Side-chain variants of a minibinder against a Viridibacillus GNAT family acetyltransferase

The site considered here, on an acetyltransferase (GNAT) family protein from Viridibacillus, mixes charged side chains with small nonpolar patches across helices, strands and loops. A binder must cover such a surface while compensating the polar groups from which it strips water. The starting design was a 93-residue minibinder that approached the site mainly through its second and third helices. All structures and binding effects were computed rather than measured, and may be mistaken.

Target sequence: MNWFGKLNEYFPVEEMKSRQHIELLLKDKIDIYKKVEDEKYVLIYVDHTDFIFVDYLYVSLTARGEGLGGKILEHLKGNGKPILLEVESLAQAEDDTEKRLRFYKRHHFNLATQICYCRHHVKTGEPLKMDIHYWAPTGVAEEEILGQMKWVYENIHAYKDEFLYGAKYEPTDNVLFMTKK

Starting binder sequence: MSEKAREAERLARILRKVARIVAESGDTIFDEYIEQAINLAANLLELARSGDEEDEEERDERLDMIRRRVRRFIRLFARNPKVAEAIRRVARE

The two are predicted to dock like this:
Amino acid sequence: MNWFGKLNEYFPVEEMKSRQHIELLLKDKIDIYKKVEDEKYVLIYVDHTDFIFVDYLYVSLTARGEGLGGKILEHLKGNGKPILLEVESLAQAEDDTEKRLRFYKRHHFNLATQICYCRHHVKTGEPLKMDIHYWAPTGVAEEEILGQMKWVYENIHAYKDEFLYGAKYEPTDNVLFMTKK
Amino acid sequence: MSEKAREAERLARILRKVARIVAESGDTIFDEYIEQAINLAANLLELARSGDEEDEEERDERLDMIRRRVRRFIRLFARNPKVAEAIRRVARE
Repeated sequence: MNWFGKLNEYFPVEEMKSRQHIELLLKDKIDIYKKVEDEKYVLIYVDHTDFIFVDYLYVSLTARGEGLGGKILEHLKGNGKPILLEVESLAQAEDDTEKRLRFYKRHHFNLATQICYCRHHVKTGEPLKMDIHYWAPTGVAEEEILGQMKWVYENIHAYKDEFLYGAKYEPTDNVLFMTKK
Repeated sequence: MSEKAREAERLARILRKVARIVAESGDTIFDEYIEQAINLAANLLELARSGDEEDEEERDERLDMIRRRVRRFIRLFARNPKVAEAIRRVARE
């Protein structure tokens, strides 16, 4: 089974970029949007100068028992810059999401409690409330995390949206913003 | 064949029929997802029919995961009223 088939089995359809979307990013943004695939895992990530964003991490069931996912995350931490990722909010989530959240918490990722991230599926209009999780080698302000996630939204998620999906993604500031406290 | 495998097989057949109906409807909103749905249904059928797997617990866990993905696809396609009507018809069969 190829890398896209593995991701398609693991991730909800609402979280999946189309195959064409991912392939265009790998081609057009070759310096920063990267894929590593192996028999037991698939990793797709953004290697930005200032941060890493994990777009997809799939690890086979057998390899999870061997701690492979943790080894991959610890390797990424070796780059010495923040690591960011998205998880569908638990209020909307199914059992799979809880397992992913426990995994990231176990590996010292923090929930960004001051950031609201709610978007709508570009084709169906379905609301998608997302939580942002991050790790940083030294403390980092959530305002910085917000700026990095806005970059990801604009440059990765919304990349060639009209060409790929026949519709424009919502304006960034409507989707990603600091909560008022 | 286990009851889990029979349910998975039925869901895969439903998804395959639904994907065909969507493909024939002229509704292009879901075009990029039809291939994904067909591939997922094929994987679910293959897994449901696999016999003497080395690890039955791992196979059952994968079946559960794929069944949840199939149900999300069916929900997605059912946002089209013609498809929702067709799903109800197929479910009665």

Each mutation was made in the binder and judged against the working design, meaning the best-ranked sequence up to that point.

The R72M mutation replaced an arginine in binder helix 3 that rested against target Pro12 and formed salt bridges with Glu14 and Glu88. The mutant ranked far worse and was set aside. It could not be placed on the target with confidence. Methionine retains much of arginine's length but has no charge, so the likely cost was leaving the target glutamates without a partner.

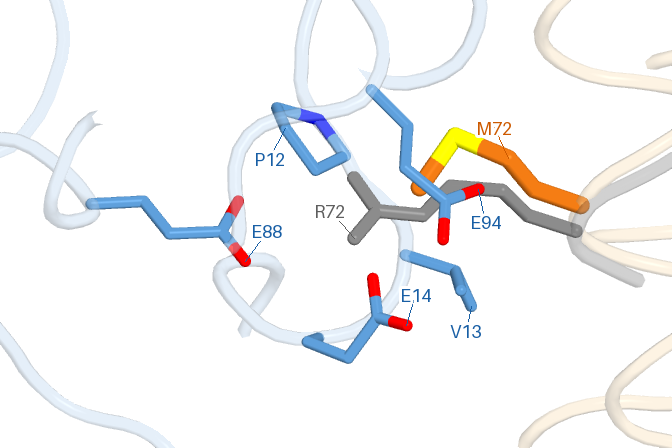
R72M near target Pro12, Glu14 and Glu88, with the old side chain in gray, the new one in orange and target residues in blue. The close-ups each come from a single predicted structure, whose polar contacts are dashed; only those that persist from model to model count as bonds in the text.

In the same helix, E61F exchanged a glutamate that touched target Leu61 and paired with target Lys99. The predicted effect was negative, and the mutation was dropped. No reliable binding geometry emerged. Although phenylalanine might suit a neighboring leucine, it probably could not make up for the lost ion pair.

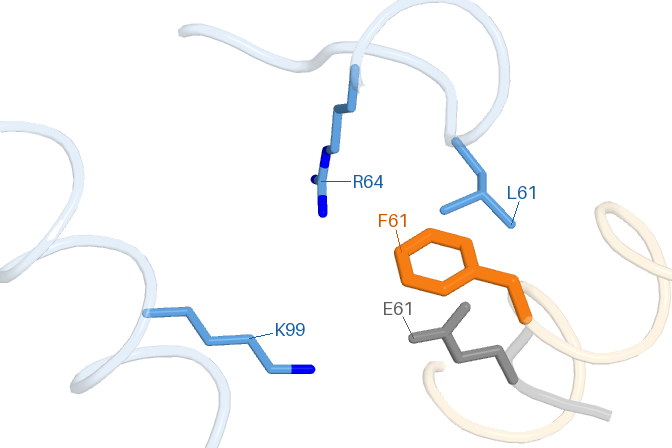
E61F beside target Leu61, Arg64 and Lys99.

Binder Met65, also in helix 3, lay against target Glu9 and Tyr10 and was mutated in M65D. This mutant came out far behind in the prediction and was discarded. Its position on the target was uncertain. A short, acidic side chain would plausibly both give up the methionine's packing and repel Glu9.

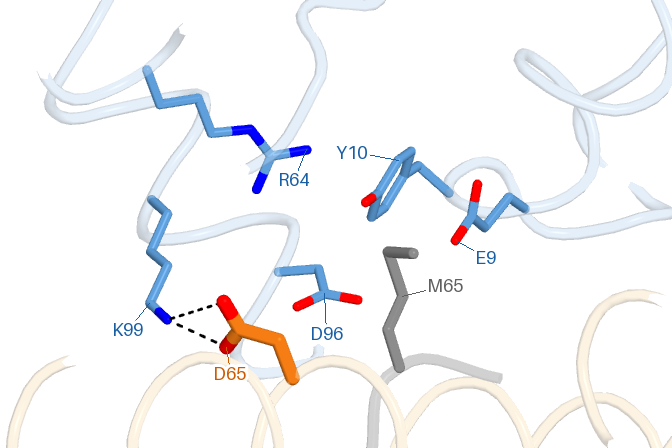
M65D with target Glu9, Tyr10 and Asp96.

F73R put arginine in place of the helix 3 phenylalanine that covered target Val13. It was far inferior by the score, and Phe73 stayed. The modelled complex was too uncertain to assign contacts, but pressing a charged group against valine would be expected to cost hydration with little in return.

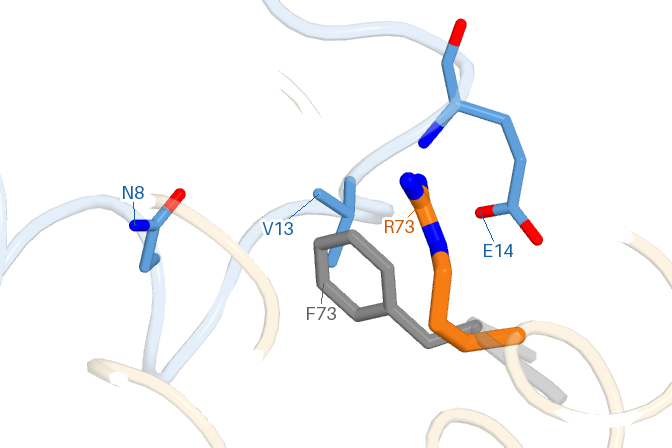
F73R near target Asn8, Val13 and Glu14.

R75L changed a helix 3 arginine that had no consistent contact with the target. The mutant ranked about the same and was not adopted. Leucine found no steady partner either. Elsewhere, binder Glu58 gained a hydrogen bond to target Thr62 and binder Arg69 gained one to the backbone of target Phe11, while binder Arg72 lost its packing against target Pro12. Position 75 appeared to contribute little in this setting.

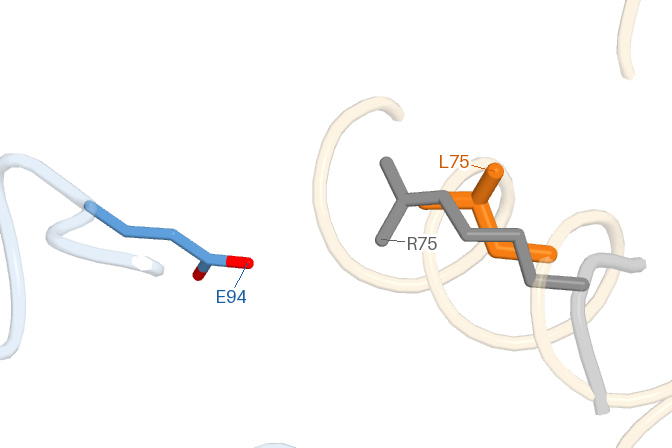
R75L shown with target Glu94.

In helix 2, E32R reversed the charge of a glutamate that formed a salt bridge with target Lys123. The prediction was essentially unchanged, so the working design kept Glu32. The arginine hydrogen-bonded to the backbone of target Met16 and leaned on target Tyr165. Binder Gln36 and Asn39 also gained hydrogen bonds to target Asn8, and binder Asn43 reached target Met1. These contacts may have offset the missing salt bridge.

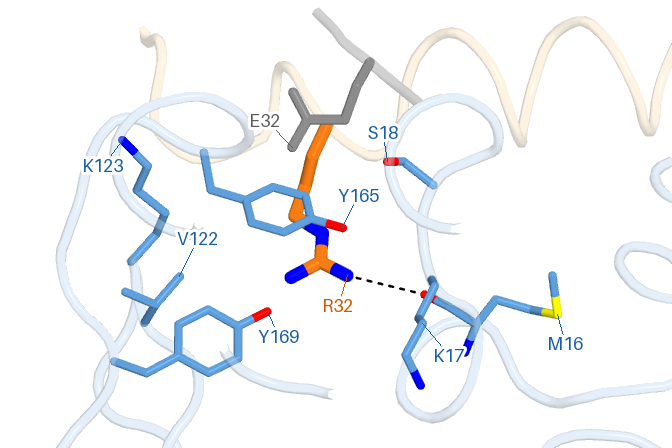
E32R among target Met16, Lys123 and Tyr165.

I66L replaced the helix 3 isoleucine that lay against target Glu9 with its isomer. The mutant ranked far better and became the working design. Leu66 still touched Glu9, and the contact changes occurred in helix 2. Binder Glu35 gained packing against target Phe4 and Arg19, binder Gln36 reached target Met16 but lost a backbone hydrogen bond to target Asn8, and binder Leu40 loosened from Glu9. Leucine favors helices more than the β-branched isoleucine does and may have let the two helices settle differently, although the contacts alone did not explain so large a gain.

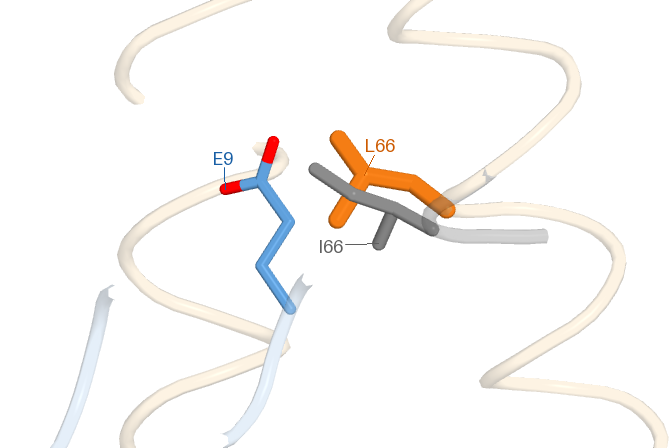
I66L next to target Glu9.

With Leu66 in place, E58L replaced a helix 3 glutamate that hydrogen-bonded to target Thr62. The mutation was expected to hurt considerably and was not retained. Leucine touched Thr62 but could not hydrogen-bond to it. Binder Gln36 also lost contact with target Met16, and binder Asn39 lost both its packing against target Gly5 and its hydrogen bond to target Asn8. The polar contact at position 58 may therefore have helped to orient the whole binder.

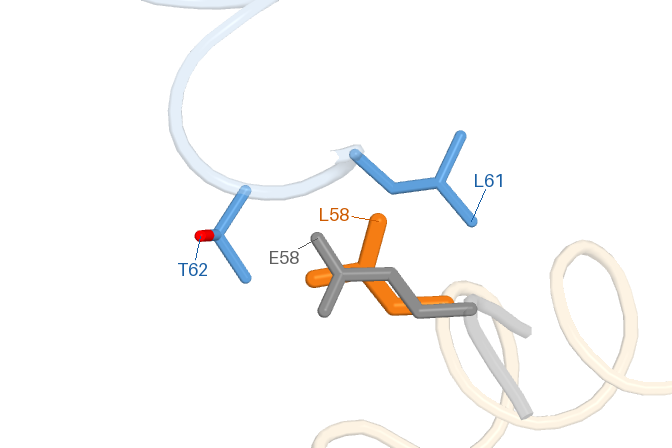
E58L beside target Leu61 and Thr62.

F73M substituted methionine for the binder's aromatic ring over target Val13. The two designs came out roughly level, and phenylalanine was kept. Methionine maintained the Val13 contact, though binder Arg72 lost a salt bridge with target Glu94. Taken with F73R, this suggested that the position needed a nonpolar side chain but not necessarily an aromatic one.

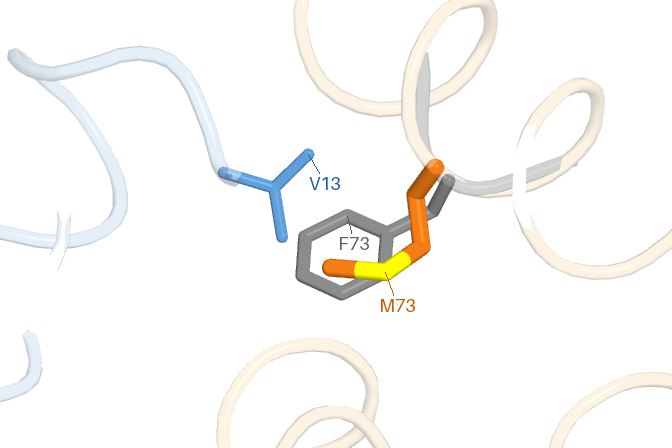
F73M next to target Val13.

N39Q lengthened a helix 2 asparagine that sat against target Gly5 and Asn8 and hydrogen-bonded to the latter. The mutant ranked worse and was left behind. Glutamine kept only the Gly5 contact. Binder Gln36 picked up a hydrogen bond to Asn8 but lost target Met16, and binder Glu35 lost its packing against target Phe4 and Arg19. The extra methylene probably carried the amide past its partner and disturbed the neighboring fit.

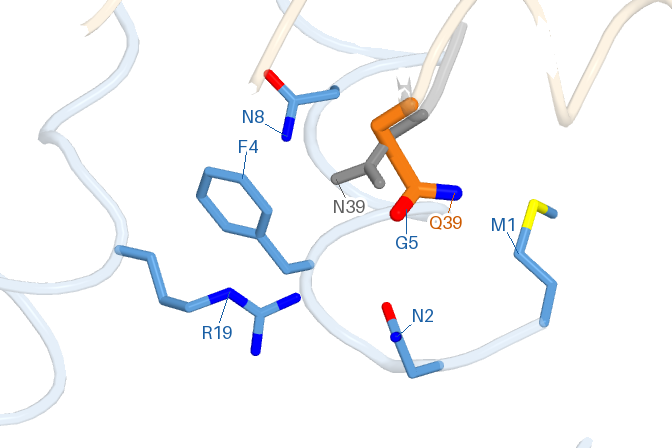
N39Q with target Phe4, Gly5, Asn8 and Arg19.

Binder Leu40 in helix 2, which only grazed target Asn8 and Glu9, was shortened by L40V. The predicted effect was positive, and the mutation joined I66L in the working design. Valine packed against Asn8. In the binder loop before helix 2, Ile29 gained a backbone hydrogen bond to target Lys123 and Phe30 settled against target Lys123 and Thr124, although binder Gln36 lost contact with target Met16. The smaller side chain may have allowed this part of the binder to sit closer.

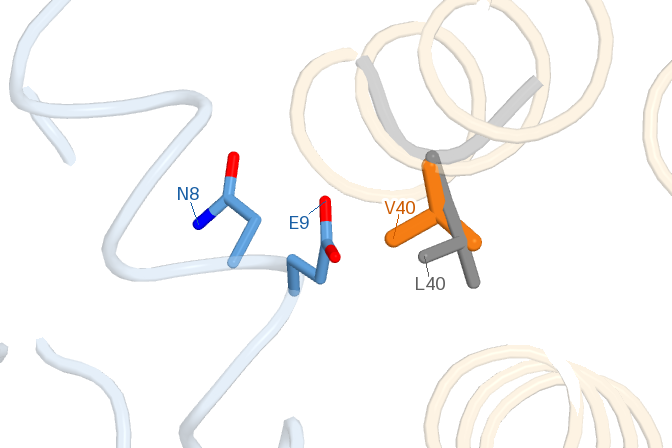
L40V beside target Asn8 and Glu9.

E61L placed leucine where binder Glu61 had contacted target Leu61 and formed a salt bridge with target Lys99. By the score the mutant was far inferior, and it was rejected. No dependable arrangement of the complex was obtained. Since both an aromatic and an aliphatic replacement had fallen behind, albeit in different backgrounds, the loss of charge or polarity seemed a likelier cause than shape.

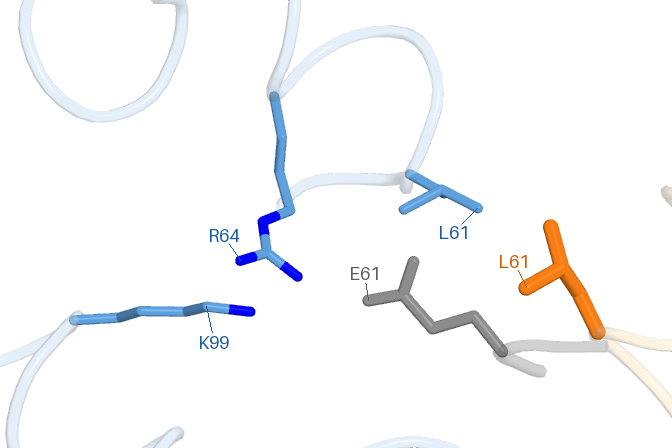
E61L near target Leu61, Arg64 and Lys99.

R79K altered a helix 3 arginine that lay against target Thr124 and Glu126, hydrogen-bonding to the backbone of the former and pairing with the charge of the latter. The predicted effect was about neutral, and Arg79 remained. Lysine preserved the packing and the salt bridge but not the hydrogen bond, and binder Arg75 lost a salt bridge that it had by then formed with target Glu14. A long, positively charged side chain appeared sufficient here.

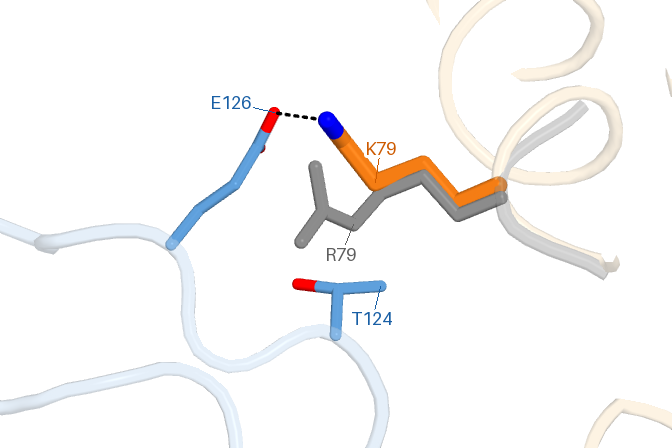
R79K with target Thr124 and Glu126.

L66K introduced lysine at the helix 3 position where leucine rested against target Glu9. The mutant ranked far worse, and Leu66 was kept. Its placement on the target was unreliable. Lysine might have been expected to pair with the glutamate, but the position more likely required nonpolar packing, for which leucine's shape seemed to serve better than isoleucine's.

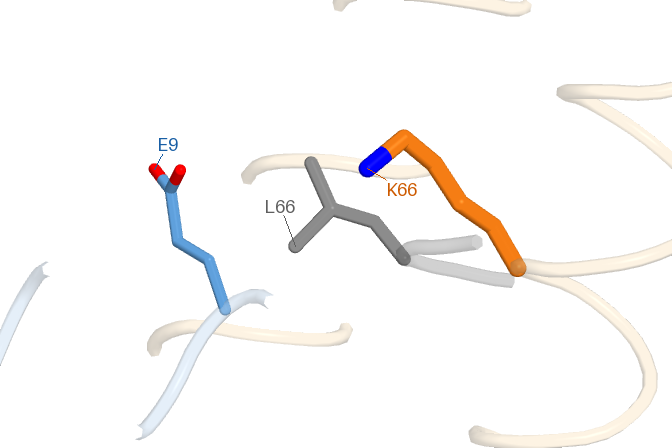
L66K next to target Glu9.

Q36M replaced the helix 2 glutamine that touched target Phe4 and Asn8 and hydrogen-bonded to Asn8. The mutant came out ahead in the prediction and became the working design. Methionine lost the hydrogen bond but kept the packing and extended it to target Met16 and Ser18. A flexible nonpolar chain probably suited this patch better than an amide did.

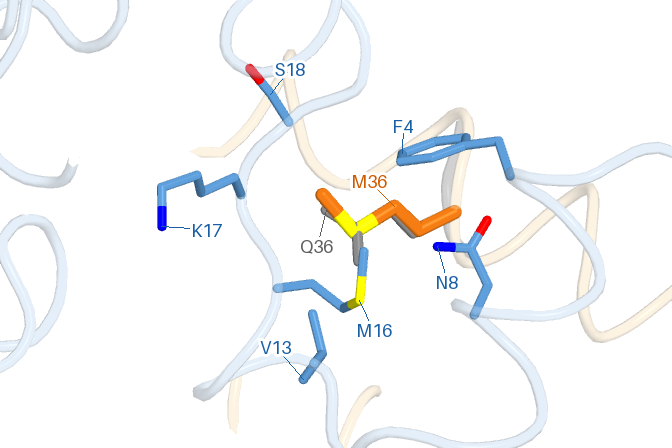
Q36M among target Phe4, Asn8, Met16 and Ser18.

The best design overall carried Q36M, L40V and I66L. It ranked far better than the start, and its interface was predicted with confidence.

Final binder sequence: MSEKAREAERLARILRKVARIVAESGDTIFDEYIEMAINVAANLLELARSGDEEDEEERDERLDMLRRRVRRFIRLFARNPKVAEAIRRVARE

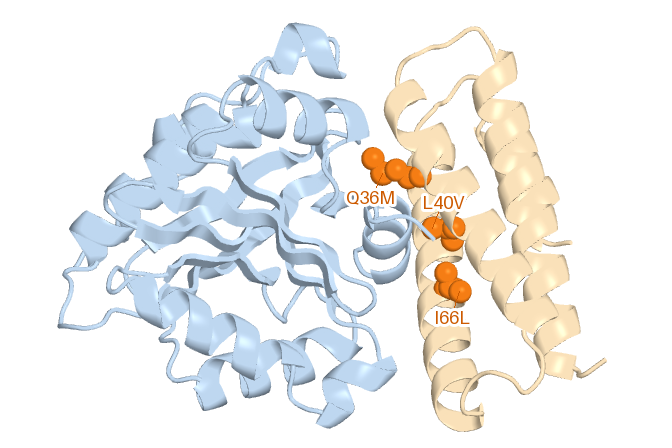
The final complex, with the target in pale blue, the binder in pale orange and the side chains changed by Q36M, L40V and I66L as orange spheres.

The predictions favored nonpolar contacts supported by matched polar groups. On the binder, this meant methionine at 36, the small valine at 40, methionine at 65, leucine at 66, and phenylalanine or methionine at 73. Among polar binder residues, they favored Arg72 facing the target's glutamates, Asn39 at target Asn8, Glu58 at target Thr62, and Glu61, although its salt bridge to target Lys99 was absent from the final model. Binder position 79 accepted arginine or lysine, and positions 32 and 75 tolerated the replacements tried. The changes to avoid, as predicted, were an acidic residue at 65, basic residues at 66 or 73, nonpolar residues at 58, 61 or 72, and a longer amide at 39.